# Shaping an antibody against a CBS domain-containing protein

The target is a CBS domain-containing protein, and the binder is an antibody Fv, made of paired heavy-chain and light-chain variable domains. The binding site is mostly helical, with hydrophobic side chains lying near a run of charged ones.

Target sequence: MTTARDIMTPDVTCVGEKETLSAAAHRMADLGVGSLPICGDDDRLKGMITDRDIVVKALAQDRDPGQITAGELGQGKPVTIGADDDVAEILRTMSDHKVRRLPVIDGHRLVGIVAVADVARALPDRPVGDLIDAISEA

Starting design: VH: QVQLQQPGADLVRPGVSVKLSCKASGYTLTGNSMNWVKQRPGQGLEWIGMINTNDGRTRLSQKFKDKATLTVDKSSSTAYMQLSSPTSEDSAVYYCARLDAKIYVLAYWGQGTLVTVSA VL: DIVLTQSPASLTVSLGQRATISCRASKSLEVLSKNYLEWYQQKPGQPPKLLIYRASTLQSGIPARFSGSGSRTDFTLTINPVEADDVATYYCQQQLVYPLTFGGGTKLEIK

The predicted pose of the binder on its target:
Amino acid sequence: MTTARDIMTPDVTCVGEKETLSAAAHRMADLGVGSLPICGDDDRLKGMITDRDIVVKALAQDRDPGQITAGELGQGKPVTIGADDDVAEILRTMSDHKVRRLPVIDGHRLVGIVAVADVARALPDRPVGDLIDAISEA
Amino acid sequence: QVQLQQPGADLVRPGVSVKLSCKASGYTLTGNSMNWVKQRPGQGLEWIGMINTNDGRTRLSQKFKDKATLTVDKSSSTAYMQLSSPTSEDSAVYYCARLDAKIYVLAYWGQGTLVTVSA
Amino acid sequence: DIVLTQSPASLTVSLGQRATISCRASKSLEVLSKNYLEWYQQKPGQPPKLLIYRASTLQSGIPARFSGSGSRTDFTLTINPVEADDVATYYCQQQLVYPLTFGGGTKLEIK
């Protein structure tokens, strides 16, 4: 059985709760990704921050991203996947929440990230194609 | 229309590797994988694996990881499956099959090659 | 691996009757109301022929007397009415995860 642990990228780069949106944006640019997990001082996942969040929740509101922390925007429960959840559950979770990246959790620990590319390498073409269709903006 | 051409039969000595071919013709479809399926006489169908015809990436079922090697020659539009160290348990019909580009299911099948491993 | 269990292993019906073939999956094949299960027909000496995909969608060129139903783990192929040309072995197959797997087959015969 193929699980999130089997297909994930295990080296996770976080942004800290107290880091600014500007720092998050720089890290997204350096890594070439559109989202990063927000991690606390206790190394636990506190949320996710996306480039869309920065545009919509800061720039569009005439707020300075150098003065807003990732923790401020990352309130609420992040969408995650368990490390031992199978790829069918990954498909369902990505499709239901329209997300392209899922933090992988083992107990209380963030152990990796699953992106659509990881799923595409692991699954047959039809369910991957349907995933891509489902996560596209309506 | 897509057609997949396979030789009808191949008689093989035990332990002597055999390379089965599957030639695609009528190709205007963009399906990215060639699949291989085994069927022993009077038995059901068993997926062996697939090869992405664009980049050569393969996936094999666990049972066939040390038995089958999948390759493709894009210039001749031919996919190959090599069976290593054949035994009597490898005597079967072997099909190649390709996804339909619109519905992404195995809709195009070759006629199959009957491999007989002599005792 | 997802195991597909077909029942019955063989089925004998009269011409004009309804034939019903069951396929049970060891795990759900449903993601967001789509079921990744196919049905194939195979006659002796021939490759499998696609009848139905995604549990219930009839393949182009297949007669409407073939239909598929079910979801998640329980799927049914129905042939109604059965004709002489339908003597074959029928297989279900899943395409949600690798390895792709097939049911054990159901042999249909006519009285």

Every complex here is a model, and every binding outcome is a prediction rather than a measurement. Numbering is sequential along each chain, not by an antibody scheme. Binder residues carry a heavy-chain or light-chain label, and unlabelled residues are the target's.

The site takes in Val87, Ala88, Leu91, Arg92 and Ser95 on one helix, then Ala120 to Asp133, where the short Leu123–Pro124 loop joins helical segments. Met1 lies nearby. Each mutant is made from the working design, the best so far, and compared with it.

## The CDR3 loops

The first mutant combines light-chain Gln95→Glu and Tyr98→Met. The glutamine rests against Pro124, while the tyrosine covers Ala122, Leu123 and Pro124. The modelled interface deteriorates sharply, and both replacements are dropped. No reliable binding arrangement emerges, so there are no new contacts to read. Burying a charge or losing a ring could each be costly, but the pair cannot be separated.

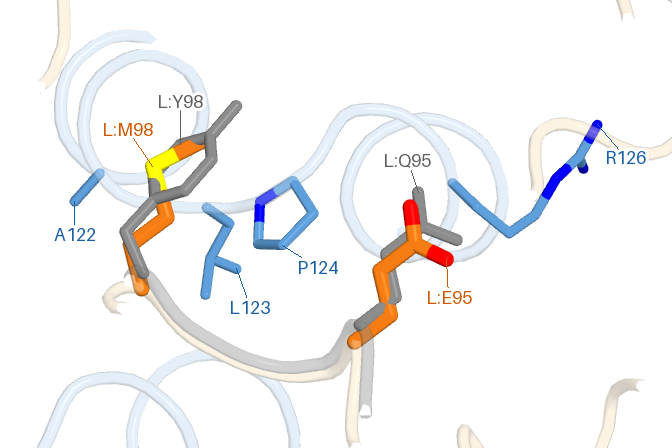
Light-chain Gln95→Glu and Tyr98→Met near Ala122, Leu123, Pro124 and Arg126, with old side chains gray, new ones orange and target residues blue. Dashes in these pictures mark polar contacts in a single prediction; the description keeps to bonds found in a majority of the models.

Heavy-chain Ile103→Val shortens a side chain that only grazes Arg126. The modelled interface is essentially unchanged, so isoleucine stays. The valine hydrogen-bonds to Arg126 through its backbone, something that needs no particular side chain.

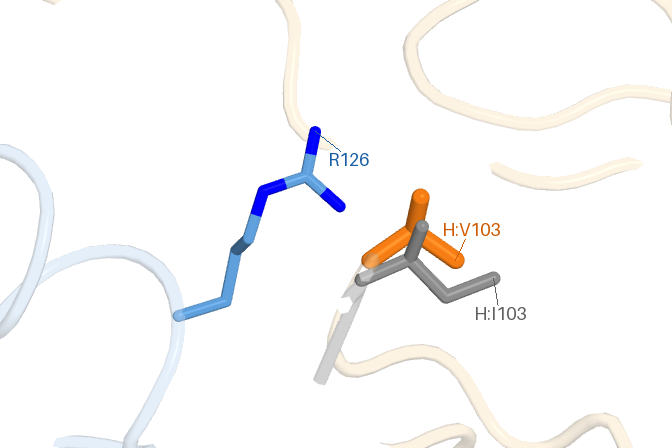
Heavy-chain Ile103→Val beside Arg126.

Next comes light-chain Leu96→Phe, at a residue lying against Pro127. The modelled interface improves, and this becomes the working design. The ring keeps Pro127 and also reaches Val87, Ala88 and Leu91, probably filling a hydrophobic space that leucine cannot span. Light-chain Leu32 gains Leu91, Asp130 and Leu131, although light-chain Lys34 loses its salt bridge to Asp130 and light-chain Gln95 eases off Pro124.

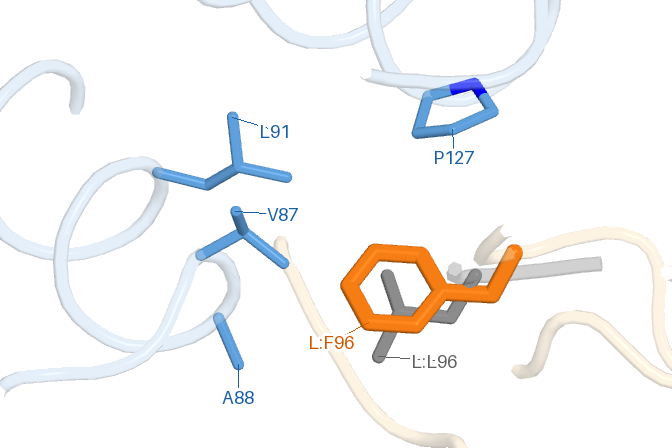
Light-chain Leu96→Phe among Val87, Ala88, Leu91 and Pro127.

## Around Arg126

Light-chain Arg54→Tyr replaces a positive charge sitting close to the target's own Arg126. The modelled interface improves, and the tyrosine is carried forward. It lies against Arg126 and hydrogen-bonds to both that residue and Asp130. The likely benefit is twofold: repulsion disappears, and a polar ring suits the flat, charged end of an arginine.

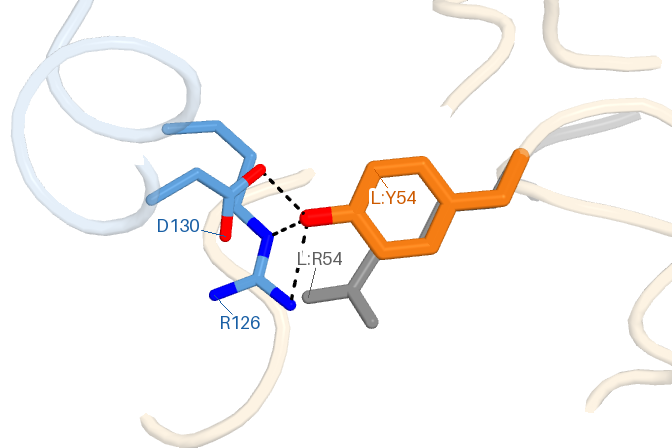
Light-chain Arg54→Tyr with Arg126 and Asp130.

Heavy-chain Tyr104 also leans on Arg126, and the next mutant makes it Tyr104→Asp. The modelled interface holds steady, and the replacement is not kept. Aspartate touches Arg126 without forming a salt bridge, while light-chain Val97 loses Met1. Placing an opposite charge nearby is evidently not enough.

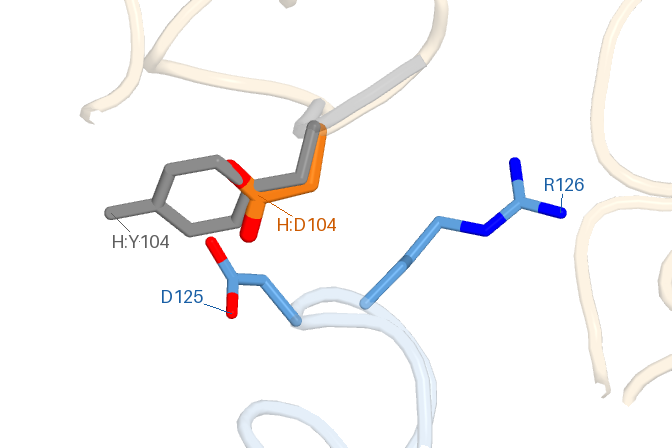
Heavy-chain Tyr104→Asp near Asp125 and Arg126.

## The light-chain CDR1 and CDR3 surface

Light-chain Leu32→Asn is paired with light-chain Gln95→Phe. The leucine contacts Leu91, Asp130 and Leu131, whereas the glutamine just brushes Pro124 and Pro127. Here the modelled interface deteriorates, and neither is retained. The asparagine trades the leucine's contacts for a hydrogen bond to Ser95, and the new ring meets Pro124 and Arg126. Light-chain Phe96 loses Val87, and the light-chain Lys34 salt bridge returns. Lost hydrophobic packing is a plausible cause, though either replacement could be responsible.

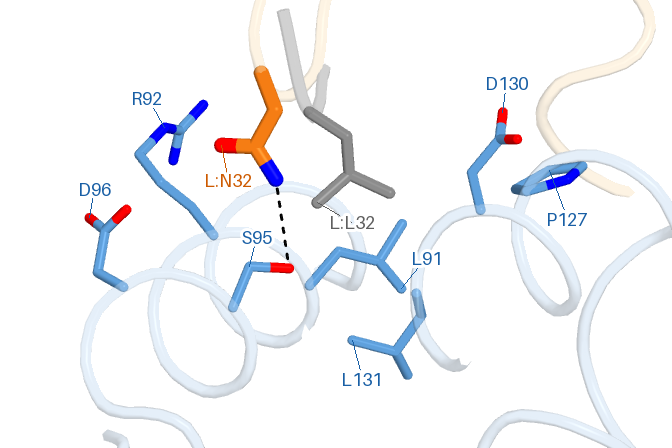
Light-chain Leu32→Asn near Leu91, Ser95, Asp130 and Leu131.

Light-chain Tyr98→Trp enlarges the ring over Leu123 and Pro124. This leaves the modelled interface about level, and tyrosine remains. Tryptophan covers the same residues, suggesting that either aromatic serves, while light-chain Phe96 slips off Val87 and light-chain Val97 off Met1.

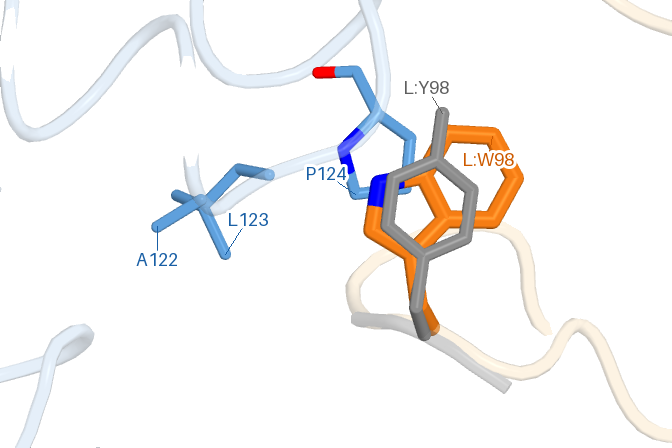
Light-chain Tyr98→Trp beside Ala122, Leu123 and Pro124.

Light-chain Glu30→Gln removes the charge from a residue with no lasting target contact in the working design. The modelled interface neither improves nor deteriorates, so glutamate stays. Glutamine finds no partner either. Elsewhere, light-chain Leu32 loses its packing, while light-chain Lys34 pairs with Asp130 and light-chain Leu100 meets Pro124. Such contacts can apparently shuffle with little net effect.

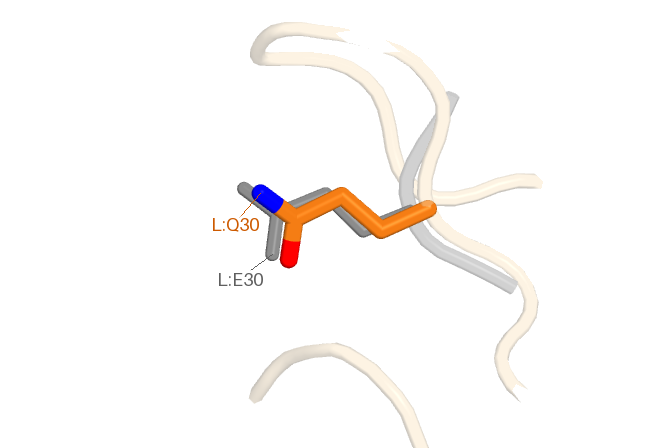
Light-chain Glu30→Gln, with no target residue close enough to draw.

The next mutant carries light-chain Phe96→Leu and Val97→Ser. The phenylalanine spans Val87, Ala88, Leu91 and Pro127, and the valine touches Met1 and Leu123. The modelled interface deteriorates, and the pair is set aside. Both smaller side chains merely skim the target. That fits the earlier gain from phenylalanine, though the serine may share the blame.

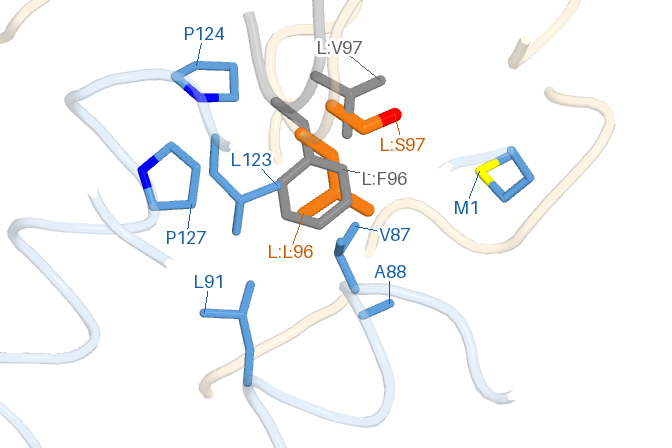
Light-chain Phe96→Leu and Val97→Ser near Met1, Val87, Ala88, Leu91, Leu123, Pro124 and Pro127.

## From Pro124 to Asp130

Heavy-chain Tyr104→Pro comes with light-chain Tyr36→Leu. Both tyrosines lie against Arg126, and the light-chain one also contacts Pro127 and hydrogen-bonds to Asp130. With these the modelled interface deteriorates, so both tyrosines stay. Proline still meets Arg126, and leucine keeps Arg126 and Pro127, but its bond to Asp130 is gone. Heavy-chain Ile103 also loses a backbone bond to Arg126, and light-chain Val31 leaves Ala88 and Leu91. The missing hydroxyl or a proline-constrained loop could explain the result.

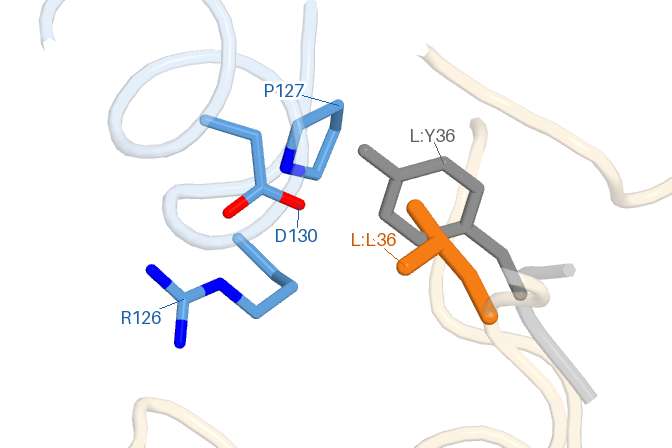
Light-chain Tyr36→Leu with Arg126, Pro127 and Asp130.

Light-chain Tyr36→Phe removes just the hydroxyl that bonds to Asp130, and is joined by light-chain Leu100→Ala, at a residue in faint contact with Pro124. The modelled interface deteriorates severely, and both are discarded. Phenylalanine packs against Arg126, Pro127 and Asp130 without the hydrogen bond, while alanine makes no consistent contact. Both mutants lacking this hydroxyl fare poorly, even with the light-chain Lys34 salt bridge restored. That points to the hydrogen bond, although neither isolates it.

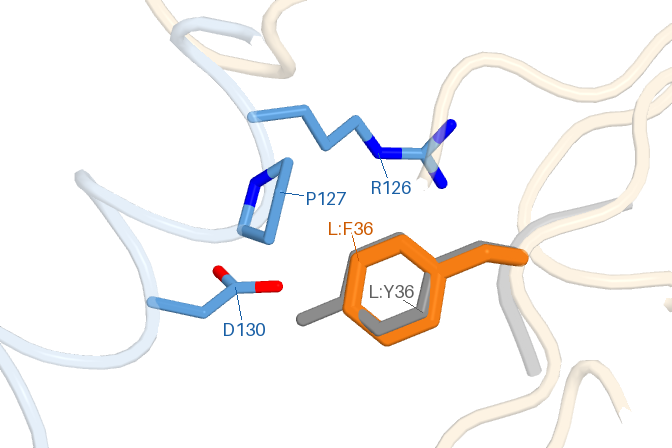
Light-chain Tyr36→Phe with Arg126, Pro127 and Asp130.

Heavy-chain Tyr104→Ile puts a branched hydrocarbon in place of the ring on Arg126. No real change follows in the modelled interface, and the working design stands. Isoleucine contacts Asp125 and Arg126. With aspartate also tolerated, this position seems not to need a ring.

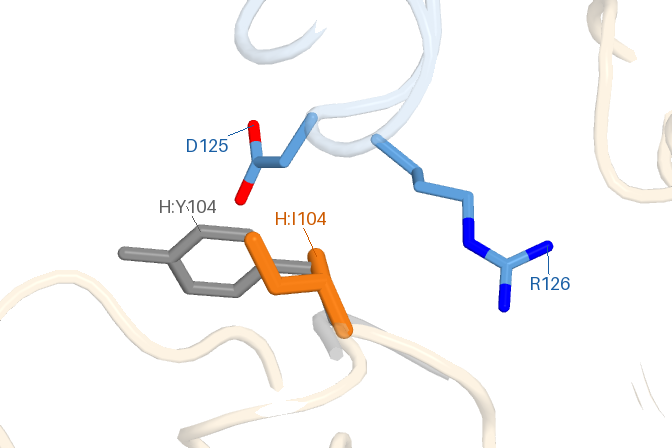
Heavy-chain Tyr104→Ile beside Asp125 and Arg126.

## The Leu91 helix

Light-chain Val31→Phe adds bulk where valine nestles against Ala88 and Leu91. The modelled interface deteriorates, and valine is retained. The ring reaches Leu91, Arg92, Ser95, Asp130 and Leu131, and nearby backbone groups bond to Arg92. However, light-chain Leu32 shifts from Leu91 and Leu131 to Ala134, and heavy-chain Ile103 loses its bond to Arg126. The ring probably displaces its neighbour and disturbs the wider fit.

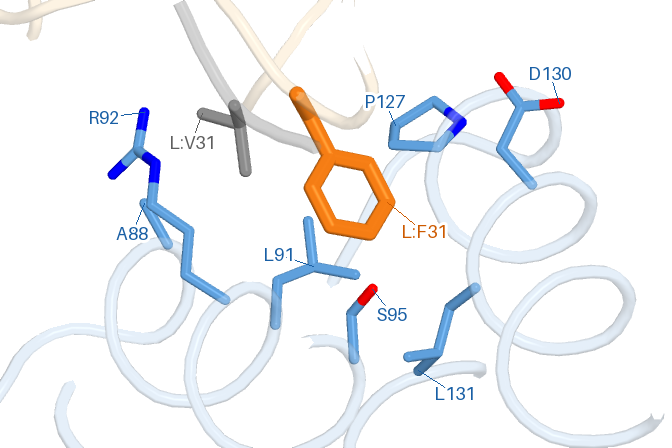
Light-chain Val31→Phe near Ala88, Leu91, Arg92, Ser95, Asp130 and Leu131.

## The heavy-chain CDR3 loop

Heavy-chain Ile103→Trp is combined with heavy-chain Tyr104→Ile. The old isoleucine bonds to Arg126 through its backbone, and the tyrosine rests on the same residue. The modelled interface improves, and both replacements enter the working design.

Neither new side chain holds a steady target contact. Instead, heavy-chain Ser33 gains hydrogen bonds to Asp125, and heavy-chain Asp100 moves near Asp125 despite their like charges. Light-chain Tyr54 loses its hydrogen bond to Arg126, and light-chain Phe96 loses Val87. The gain may come indirectly from a repositioned loop. The isoleucine replacement alone was neutral, but tryptophan was never tried alone, so the pair shares the credit.

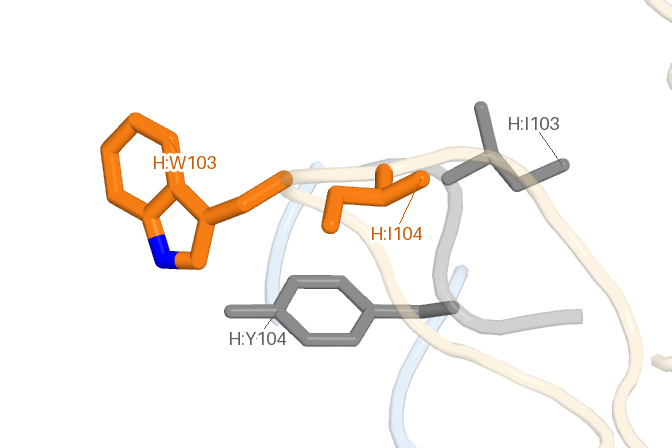
Heavy-chain Ile103→Trp and Tyr104→Ile, with the old binder laid onto the new pose and no target residue close enough to draw.

## What the target wants

The best design overall carries light-chain Leu96→Phe and Arg54→Tyr with heavy-chain Ile103→Trp and Tyr104→Ile. Its interface is confidently modelled and predicted to be far better than the starting one.

Final design: VH: QVQLQQPGADLVRPGVSVKLSCKASGYTLTGNSMNWVKQRPGQGLEWIGMINTNDGRTRLSQKFKDKATLTVDKSSSTAYMQLSSPTSEDSAVYYCARLDAKWIVLAYWGQGTLVTVSA VL: DIVLTQSPASLTVSLGQRATISCRASKSLEVLSKNYLEWYQQKPGQPPKLLIYYASTLQSGIPARFSGSGSRTDFTLTINPVEADDVATYYCQQQFVYPLTFGGGTKLEIK

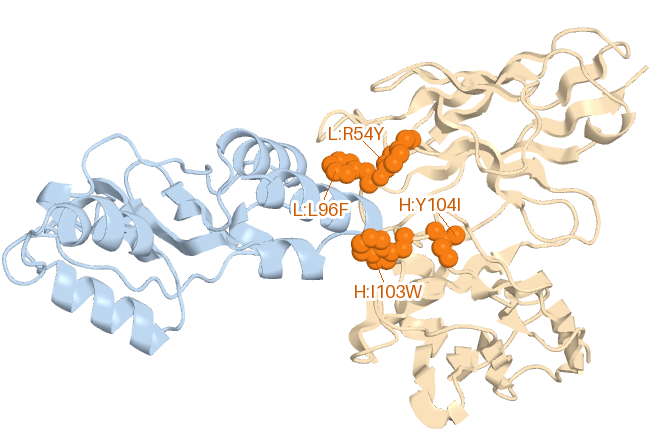
The final complex, with the target pale blue, the binder pale orange and side chains that differ from the start shown as orange spheres.

The predictions favor fitted hydrophobic side chains over Ala88, Leu91, Pro127 and Leu131: phenylalanine at light-chain 96, a compact valine at light-chain 31 and, less certainly, leucine at light-chain 32. Over Leu123 and Pro124, either tyrosine or tryptophan suits light-chain 98.

At Arg126 and Asp130, they favor tyrosines at light-chain 36 and 54, whose rings pack on the arginine while their hydroxyls bond to the aspartate. In the final model, heavy-chain Asp100 and light-chain Glu38 form salt bridges with Arg126, and heavy-chain Lys102 with Asp130 and Asp133. Heavy-chain Ser33 bonds to Asp125, and heavy-chain Arg59 to the Arg121 backbone, though none of these supporting positions was varied. Tryptophan and isoleucine at heavy-chain 103 and 104 are favored as a pair.

The predictions argue against arginine at light-chain 54, a bulky ring at light-chain 31 and a return to leucine at light-chain 96. More tentatively, since the evidence comes from paired replacements, they discourage removing the hydroxyl at light-chain 36 or changing Gln95 and Tyr98 of the light chain to glutamate and methionine.